A lone tyrosine stands out in this site on a DUF4878 domain-containing protein from Cardiobacterium, where helices and strands present a mix of hydrophobic and charged side chains. The binder is a 79-residue minibinder. All structures and outcomes here are computed, and none has been measured.

Target sequence: MKNTLHALALTLAAFIIAACGDSQPSSDPAEFIKTYVNETLNGDVEKVIAMTYFSPELLKKQNLSENEIKEKMRAATKDMRAEMEKAKGFERVIIHEVSYNDDGDKARVSFTIKMKDGNSKQDAIPLIKIDGKWRAGE

Starting binder: NPPLSPLEKLQAKVASNKELIPGFTFEVDMEDLEDVLEELGVDVDVDLDADDEALDKIVRKIAAKLFVRWLNSPDSSDN

In silico complex, binder last:
Amino acid sequence: MKNTLHALALTLAAFIIAACGDSQPSSDPAEFIKTYVNETLNGDVEKVIAMTYFSPELLKKQNLSENEIKEKMRAATKDMRAEMEKAKGFERVIIHEVSYNDDGDKARVSFTIKMKDGNSKQDAIPLIKIDGKWRAGE
Amino acid sequence: NPPLSPLEKLQAKVASNKELIPGFTFEVDMEDLEDVLEELGVDVDVDLDADDEALDKIVRKIAAKLFVRWLNSPDSSDN
């Protein structure tokens, strides 16, 4: 029995639940990404931060600590929301496909962002499963 | 390799900033960048020499405008 890994997984799961409040990330990649995109465009940046994987590669590429990246995400979201207020804004997300890697610990979800002005954009977001929970990123 | 122009350096900084929110893959189009710079009154040569915090603020504003412009533009990329 791998008791050290087991204890860490339980602690992380409890921390994530407390950090997210009522709006908990789904174990379903499609519902997870629907929430992630909605919260990014028209929601709570703290929920987005809680749903994000801050990879060592990202930290190194940006030459920033995880806390510094979180502060920059808060500032970027504030500026994005100010611009969205000048536009007609976000309407909804339509989820299309989920694909998994062979090991089942990574996924990719494709979706369409619908804007209130009638325009739409397609994109896709990678997910990684860490300690039994999905996070956006790679 | 030839050195990047000031505009190309700014484009790269804006591209790096959008990576802080993973999962959105819009590209920084140079024509859109130039439009946003004109709208904001950004002087690339002057603002690239600003201190790090002032430059971060400008880059963040540019990235926000480009992202929302992309969201509100007609789909130009494919079928």

Problem. The first round tries Ile21Val on the starting design. This binder loop isoleucine only grazes target Tyr36, Thr40 and Thr77. Does shortening it matter?

Solution. Predicted binding is about the same, so the starting design remains the running best. Valine rests against target Met73. The isoleucine's loose contacts probably left little to lose.

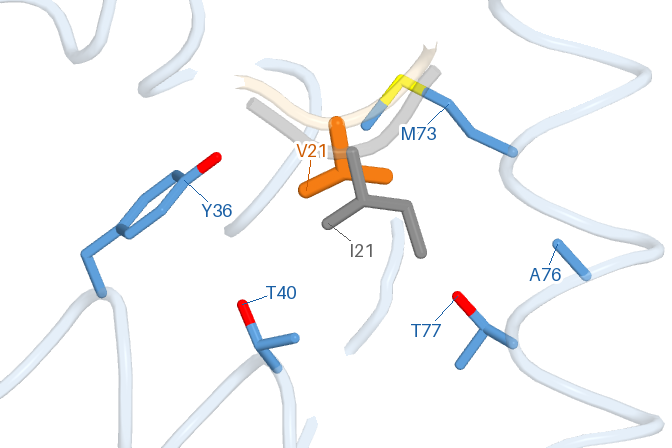
Ile21Val, with the old side chain gray, the new one orange, and target residues including Tyr36, Thr40 and Met73 blue. These views use one predicted model apiece and draw its polar contacts as dashes; the text counts only contacts that most of the models share.

Problem. Arg60, in the binder's fourth helix, lies against target Ala75, Ala76 and Asp79, forming a salt bridge with the aspartate. What does Arg60Lys do?

Solution. It comes out far behind in the prediction. Lysine still touches Ala75, but loses the bridge and sits near the target's positive Lys72. Arginine's reach and broad charged tip seem to matter beyond charge alone.

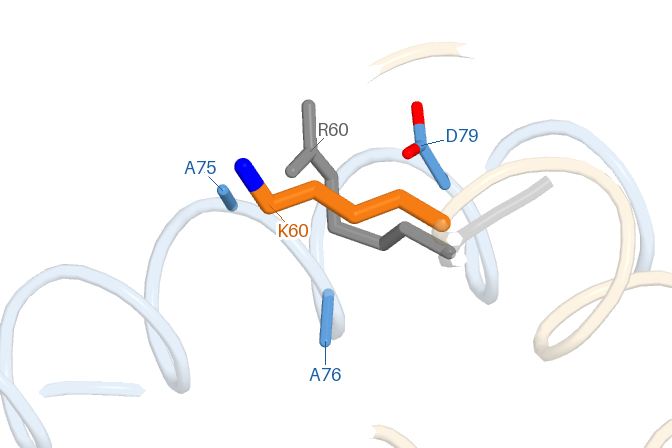
Arg60Lys with target Ala75, Ala76 and Asp79.

Problem. Leu20, in the binder's first helix, contacts target Gln62 and Lys72. How does Leu20Phe fare?

Solution. Predicted binding is stronger, and the substitution is kept. The ring retains those neighbours and reaches target Leu64, Ile69 and Met73, probably filling a hydrophobic pocket more fully. Binder Ile21 also settles against target Ala76 and Met80.

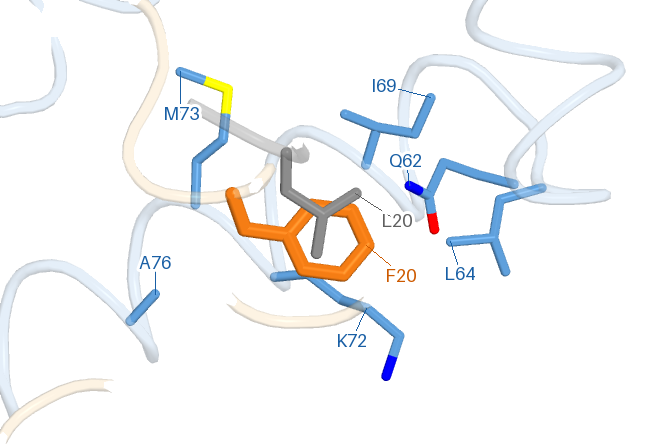
Leu20Phe among target Gln62, Leu64, Ile69, Lys72 and Met73.

Problem. Phe20Tyr adds a hydroxyl to the ring lying among target Gln62, Leu64, Ile69, Lys72 and Met73. What follows?

Solution. The two finish about level in the prediction, and Phe20 stays. Tyrosine hydrogen-bonds to Gln62 but leaves Leu64, which may be an even trade.

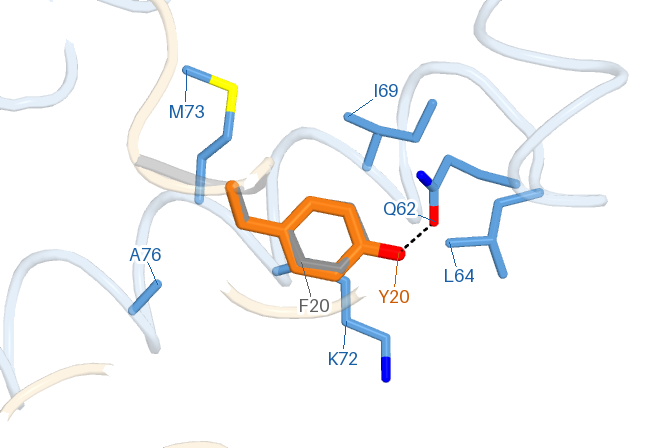
Phe20Tyr with target Gln62, Leu64, Ile69 and Met73.

Problem. Ser16, in the binder's first helix, hydrogen-bonds to target Gln62. What happens when Ser16Ala removes its hydroxyl?

Solution. The design comes out ahead in the prediction and becomes the running best. Ala16 bonds to Gln62 through its backbone, and backbone hydrogen bonds appear from binder Pro22 to target Tyr36 and from binder Trp70 to target Lys121. Alanine's preference for helices may help seat the binder.

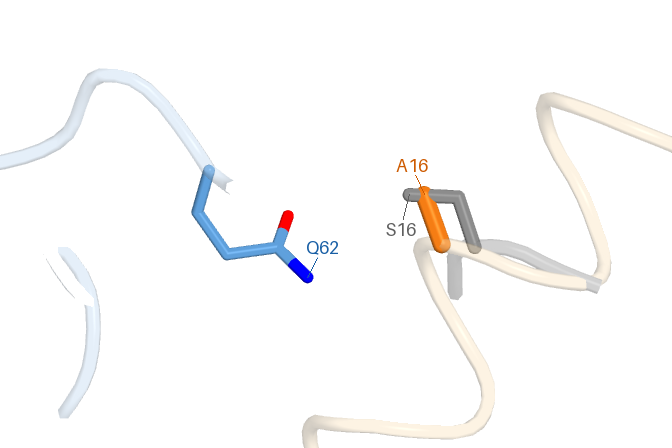
Ser16Ala beside target Gln62.

Problem. Binder loop residue Thr25 touches target Asp123 and hydrogen-bonds to it through backbone and side chain. How does Thr25Ser compare?

Solution. Predicted binding hardly changes, and Thr25 is retained. Serine gives up the packing but preserves the hydrogen bonds, suggesting that threonine's methyl contributes little.

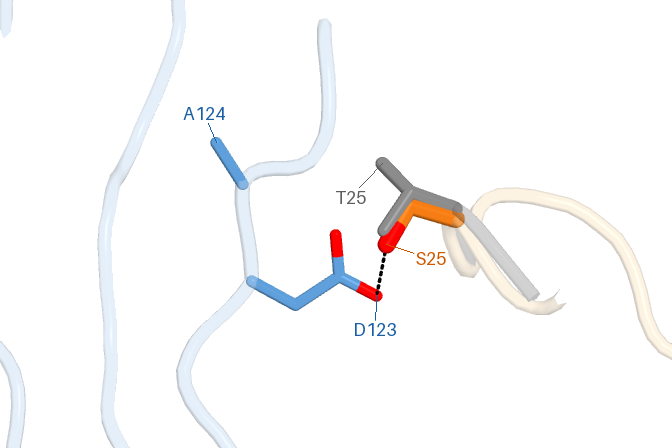
Thr25Ser with target Asp123 and Ala124.

Problem. Trp70, in the binder's fourth helix, covers target strand residues Lys121 and Asp123, with a backbone hydrogen bond to the lysine. What is the effect of Trp70Gln?

Solution. Predicted binding is much weaker. Glutamine scarcely reaches Lys121, and binder Ser73 loses its side-chain bond to that residue. The broad indole likely gives the lysine's long chain a surface that glutamine cannot supply.

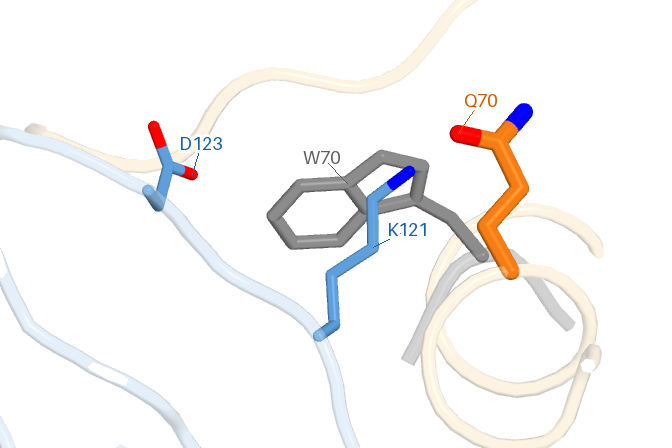
Trp70Gln with target Lys121 and Asp123.

Problem. Ala64, on the same binder helix, sits against target Asp79. How does Ala64Lys fare?

Solution. This round falls far behind in the prediction. Lysine touches target Met80 and Glu83 and bonds to the backbone of target Lys78, but forms no salt bridge. Binder Ile21 loses its packing on target Ala76 and Met80, so the added bulk may disturb a close fit.

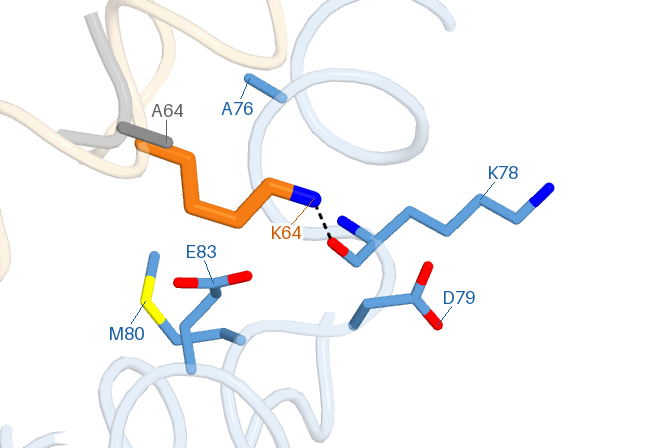
Ala64Lys with target Lys78, Asp79, Met80 and Glu83.

Problem. Binder loop residue Pro22 touches target Met73 and makes a backbone hydrogen bond to target Tyr36. What does Pro22Ile do?

Solution. The prediction is for weaker binding. Isoleucine leans on target Tyr36 and Thr40, but the hydrogen bond and the Met73 contact disappear. Proline's rigid ring may shape the loop to fit here.

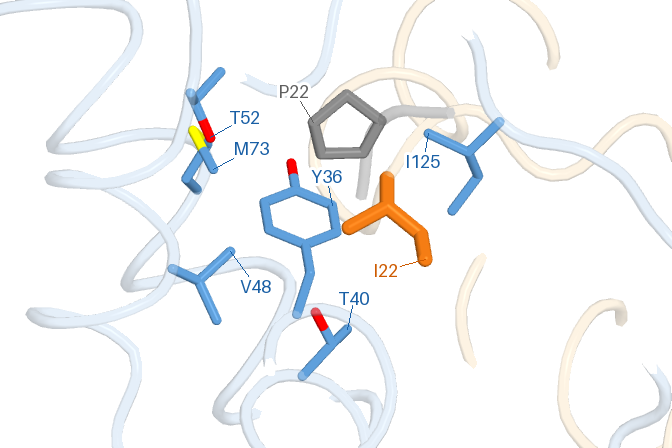
Pro22Ile with target Tyr36, Thr40 and Met73.

Problem. Phe24, in the same binder loop, nestles among target Val37, Thr40, Phe111, Ile113 and Ile125. How does Phe24Leu compare?

Solution. Leucine comes out behind in the prediction. It keeps only Phe111 and Ile113, apparently being too small to span this pocket between helix and strands.

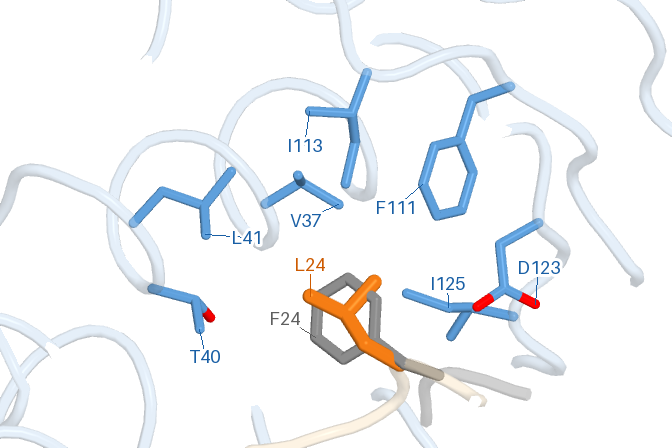
Phe24Leu among target Val37, Thr40, Phe111, Ile113 and Ile125.

Problem. Consider Thr25Asn/Lys65Gln/Phe67Tyr/Asn72Arg. Binder Thr25 bonds to target Asp123. In the binder's fourth helix, Lys65 forms a salt bridge with target Glu83, Phe67 touches target Leu41 and Met80, and Asn72 makes a backbone bond to target Asn119. What is the net effect?

Solution. Predicted binding is weaker. Asn25 loses the hydrogen bonds and Gln65 the salt bridge, while Tyr67 keeps the same neighbours. Arg72 reaches target Ala87 and pairs with target Asp117. The lost polar contacts could be responsible, but this round cannot separate the substitutions.

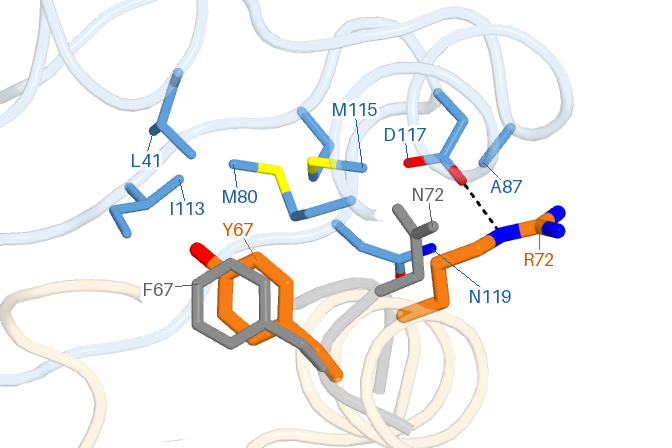
Asn72Arg and Phe67Tyr with target Leu41, Met80, Ala87, Asp117 and Asn119.

Problem. What does Phe67Tyr do alone, where the binder's ring meets target Leu41 and Met80?

Solution. It finishes behind the running best in the prediction. Both contacts persist, but backbone bonds to target Gln62 and Tyr36 are lost elsewhere. A hydroxyl probably sits poorly in these hydrophobic surroundings.

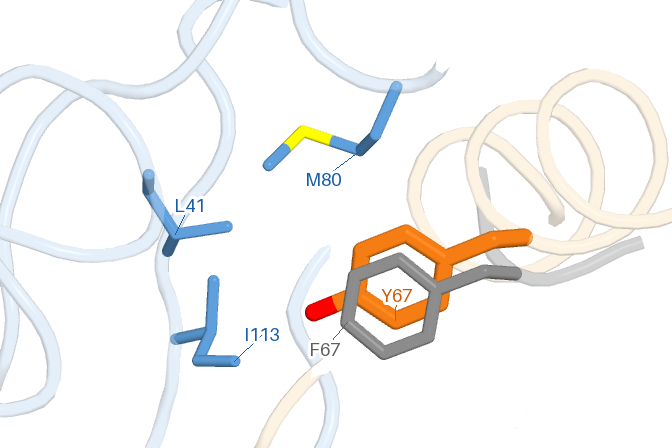
Phe67Tyr with target Leu41, Met80 and Ile113.

Problem. Binder Lys65 pairs with target Glu83 but also lies near the like charge of target Lys86. How does Lys65His fare?

Solution. Modelled binding is weaker. Histidine touches and hydrogen-bonds to Glu83 without a salt bridge. The charge pair seems worth more than any relief from repulsion.

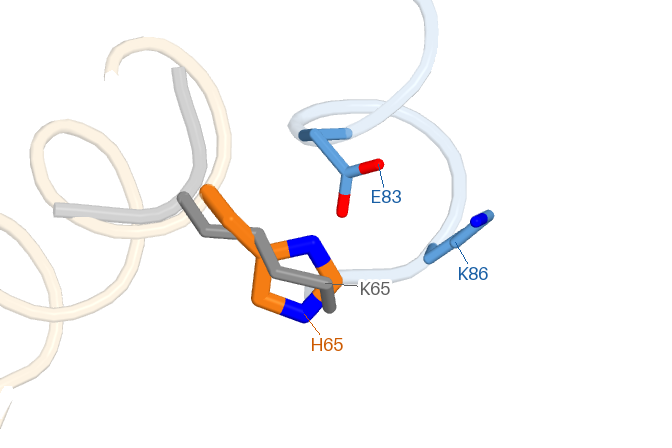
Lys65His with target Glu83 and Lys86.

Problem. Next comes Phe20Leu/Val28Phe/Val68Pro/Ser76Asp. Binder Phe20 fills the pocket around target Ile69, and binder Val68 touches target Glu83 and Met84. Val28 and Ser76, in binder loops, have no lasting target contact. What results?

Solution. The combination is predicted to bind far more weakly. Leu20 keeps only target Lys72, Pro68 loses Met84, and the loop positions remain unengaged. An underfilled pocket and a proline disrupting the fourth helix are both plausible causes, though neither is isolated here.

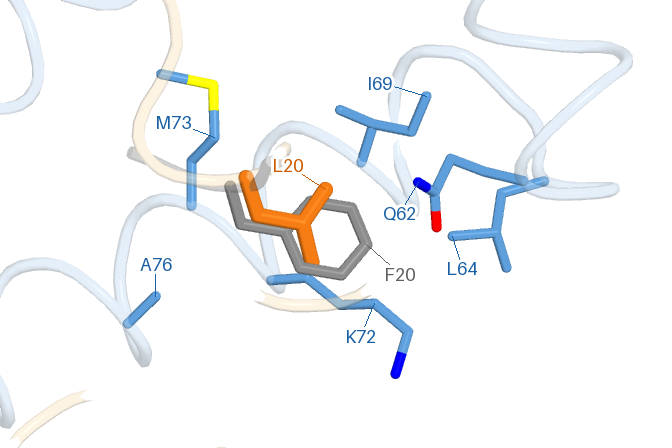
Phe20Leu with target Leu64, Ile69, Lys72 and Met73.

Problem. Phe20Tyr/Pro22Tyr/Phe24Tyr/Asn72Glu alters the binder rings beside target Ile69 and Phe111, the proline on target Met73, and the asparagine bonded to target Asn119. How does it compare?

Solution. It comes out behind in the prediction. Tyr20 and Tyr24 hydrogen-bond to target Gln62 and Thr40 respectively, but leave Ile69 and Phe111. Tyr22 keeps the backbone bond to target Tyr36 yet loses Met73, and Glu72 approaches the target's negative Asp117. Lost packing and repulsion may both contribute.

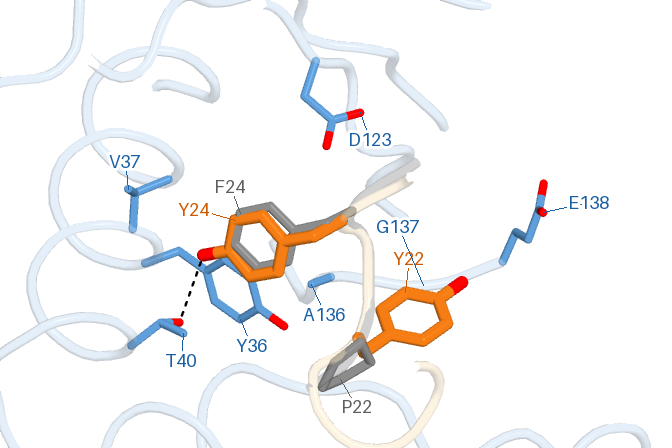
Phe24Tyr and Pro22Tyr with target Tyr36, Val37, Thr40 and Asp123.

Problem. Take Asn17Glu/Thr25Ser/Val46Lys/Asn72Arg. Asn17, in the binder's first helix, brushes target Ala76, while Val46, in its third, has no regular target partner. Binder Thr25 and Asn72 bond to target Asp123 and Asn119 respectively. What happens?

Solution. Predicted binding is stronger, making this the running best. Arg72 exchanges the Asn119 bond for contact with target Ala87 and a salt bridge to target Asp117. Ser25 preserves the Asp123 bonds, while Glu17 and Lys46 gain no contacts. The bridge is a plausible cause, but Asn72Arg is never tried alone and also appears in an earlier combination that falls behind.

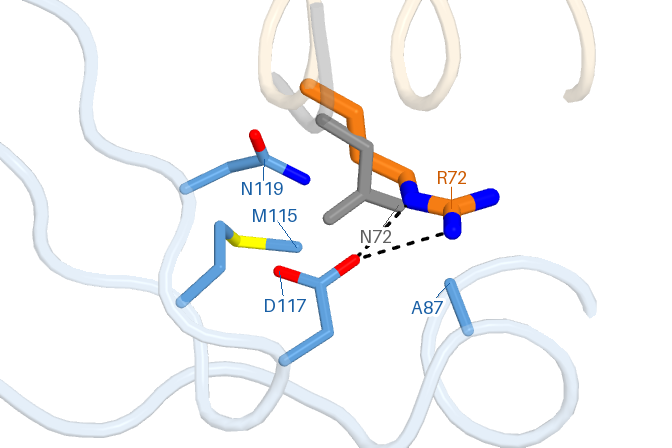
Asn72Arg with target Ala87, Met115, Asp117 and Asn119.

The overall best carries Ser16Ala/Asn17Glu/Leu20Phe/Thr25Ser/Val46Lys/Asn72Arg and comes out far ahead of the start, with a confidently predicted interface.

Final binder: NPPLSPLEKLQAKVAAEKEFIPGFSFEVDMEDLEDVLEELGVDVDKDLDADDEALDKIVRKIAAKLFVRWLRSPDSSDN

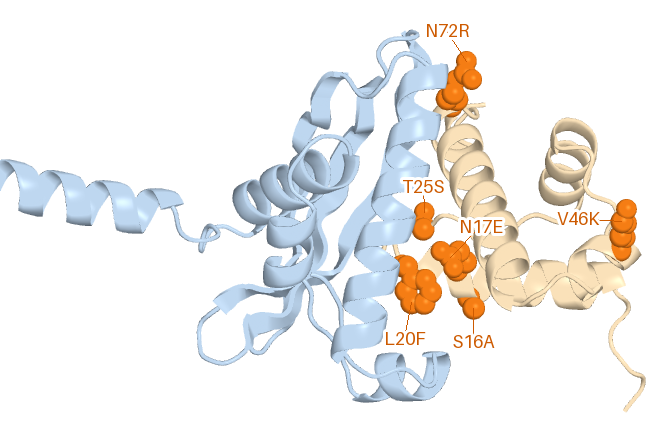
The final complex, with the target pale blue, the binder pale orange, and side chains that differ from the start as orange spheres.

Against this target, the predictions favor a binder with large aromatic anchors: phenylalanine at 20, 24 and 67 on hydrophobic patches, and tryptophan at 70 over target Lys121. Tyrosine does about as well at 20. Around these, they favor Arg60 and Lys65 facing target Asp79 and Glu83 and, less certainly, Arg72 facing target Asp117. The binder's modelled fit is served by alanine at 16 and 64, proline at 22, and serine or threonine at 25 to bond with target Asp123. The predictions argue against shrinking the anchors, adding a hydroxyl at 67, crowding 64 with a long side chain, or giving up the salt bridges at 60 and 65, and probably against proline within the fourth helix.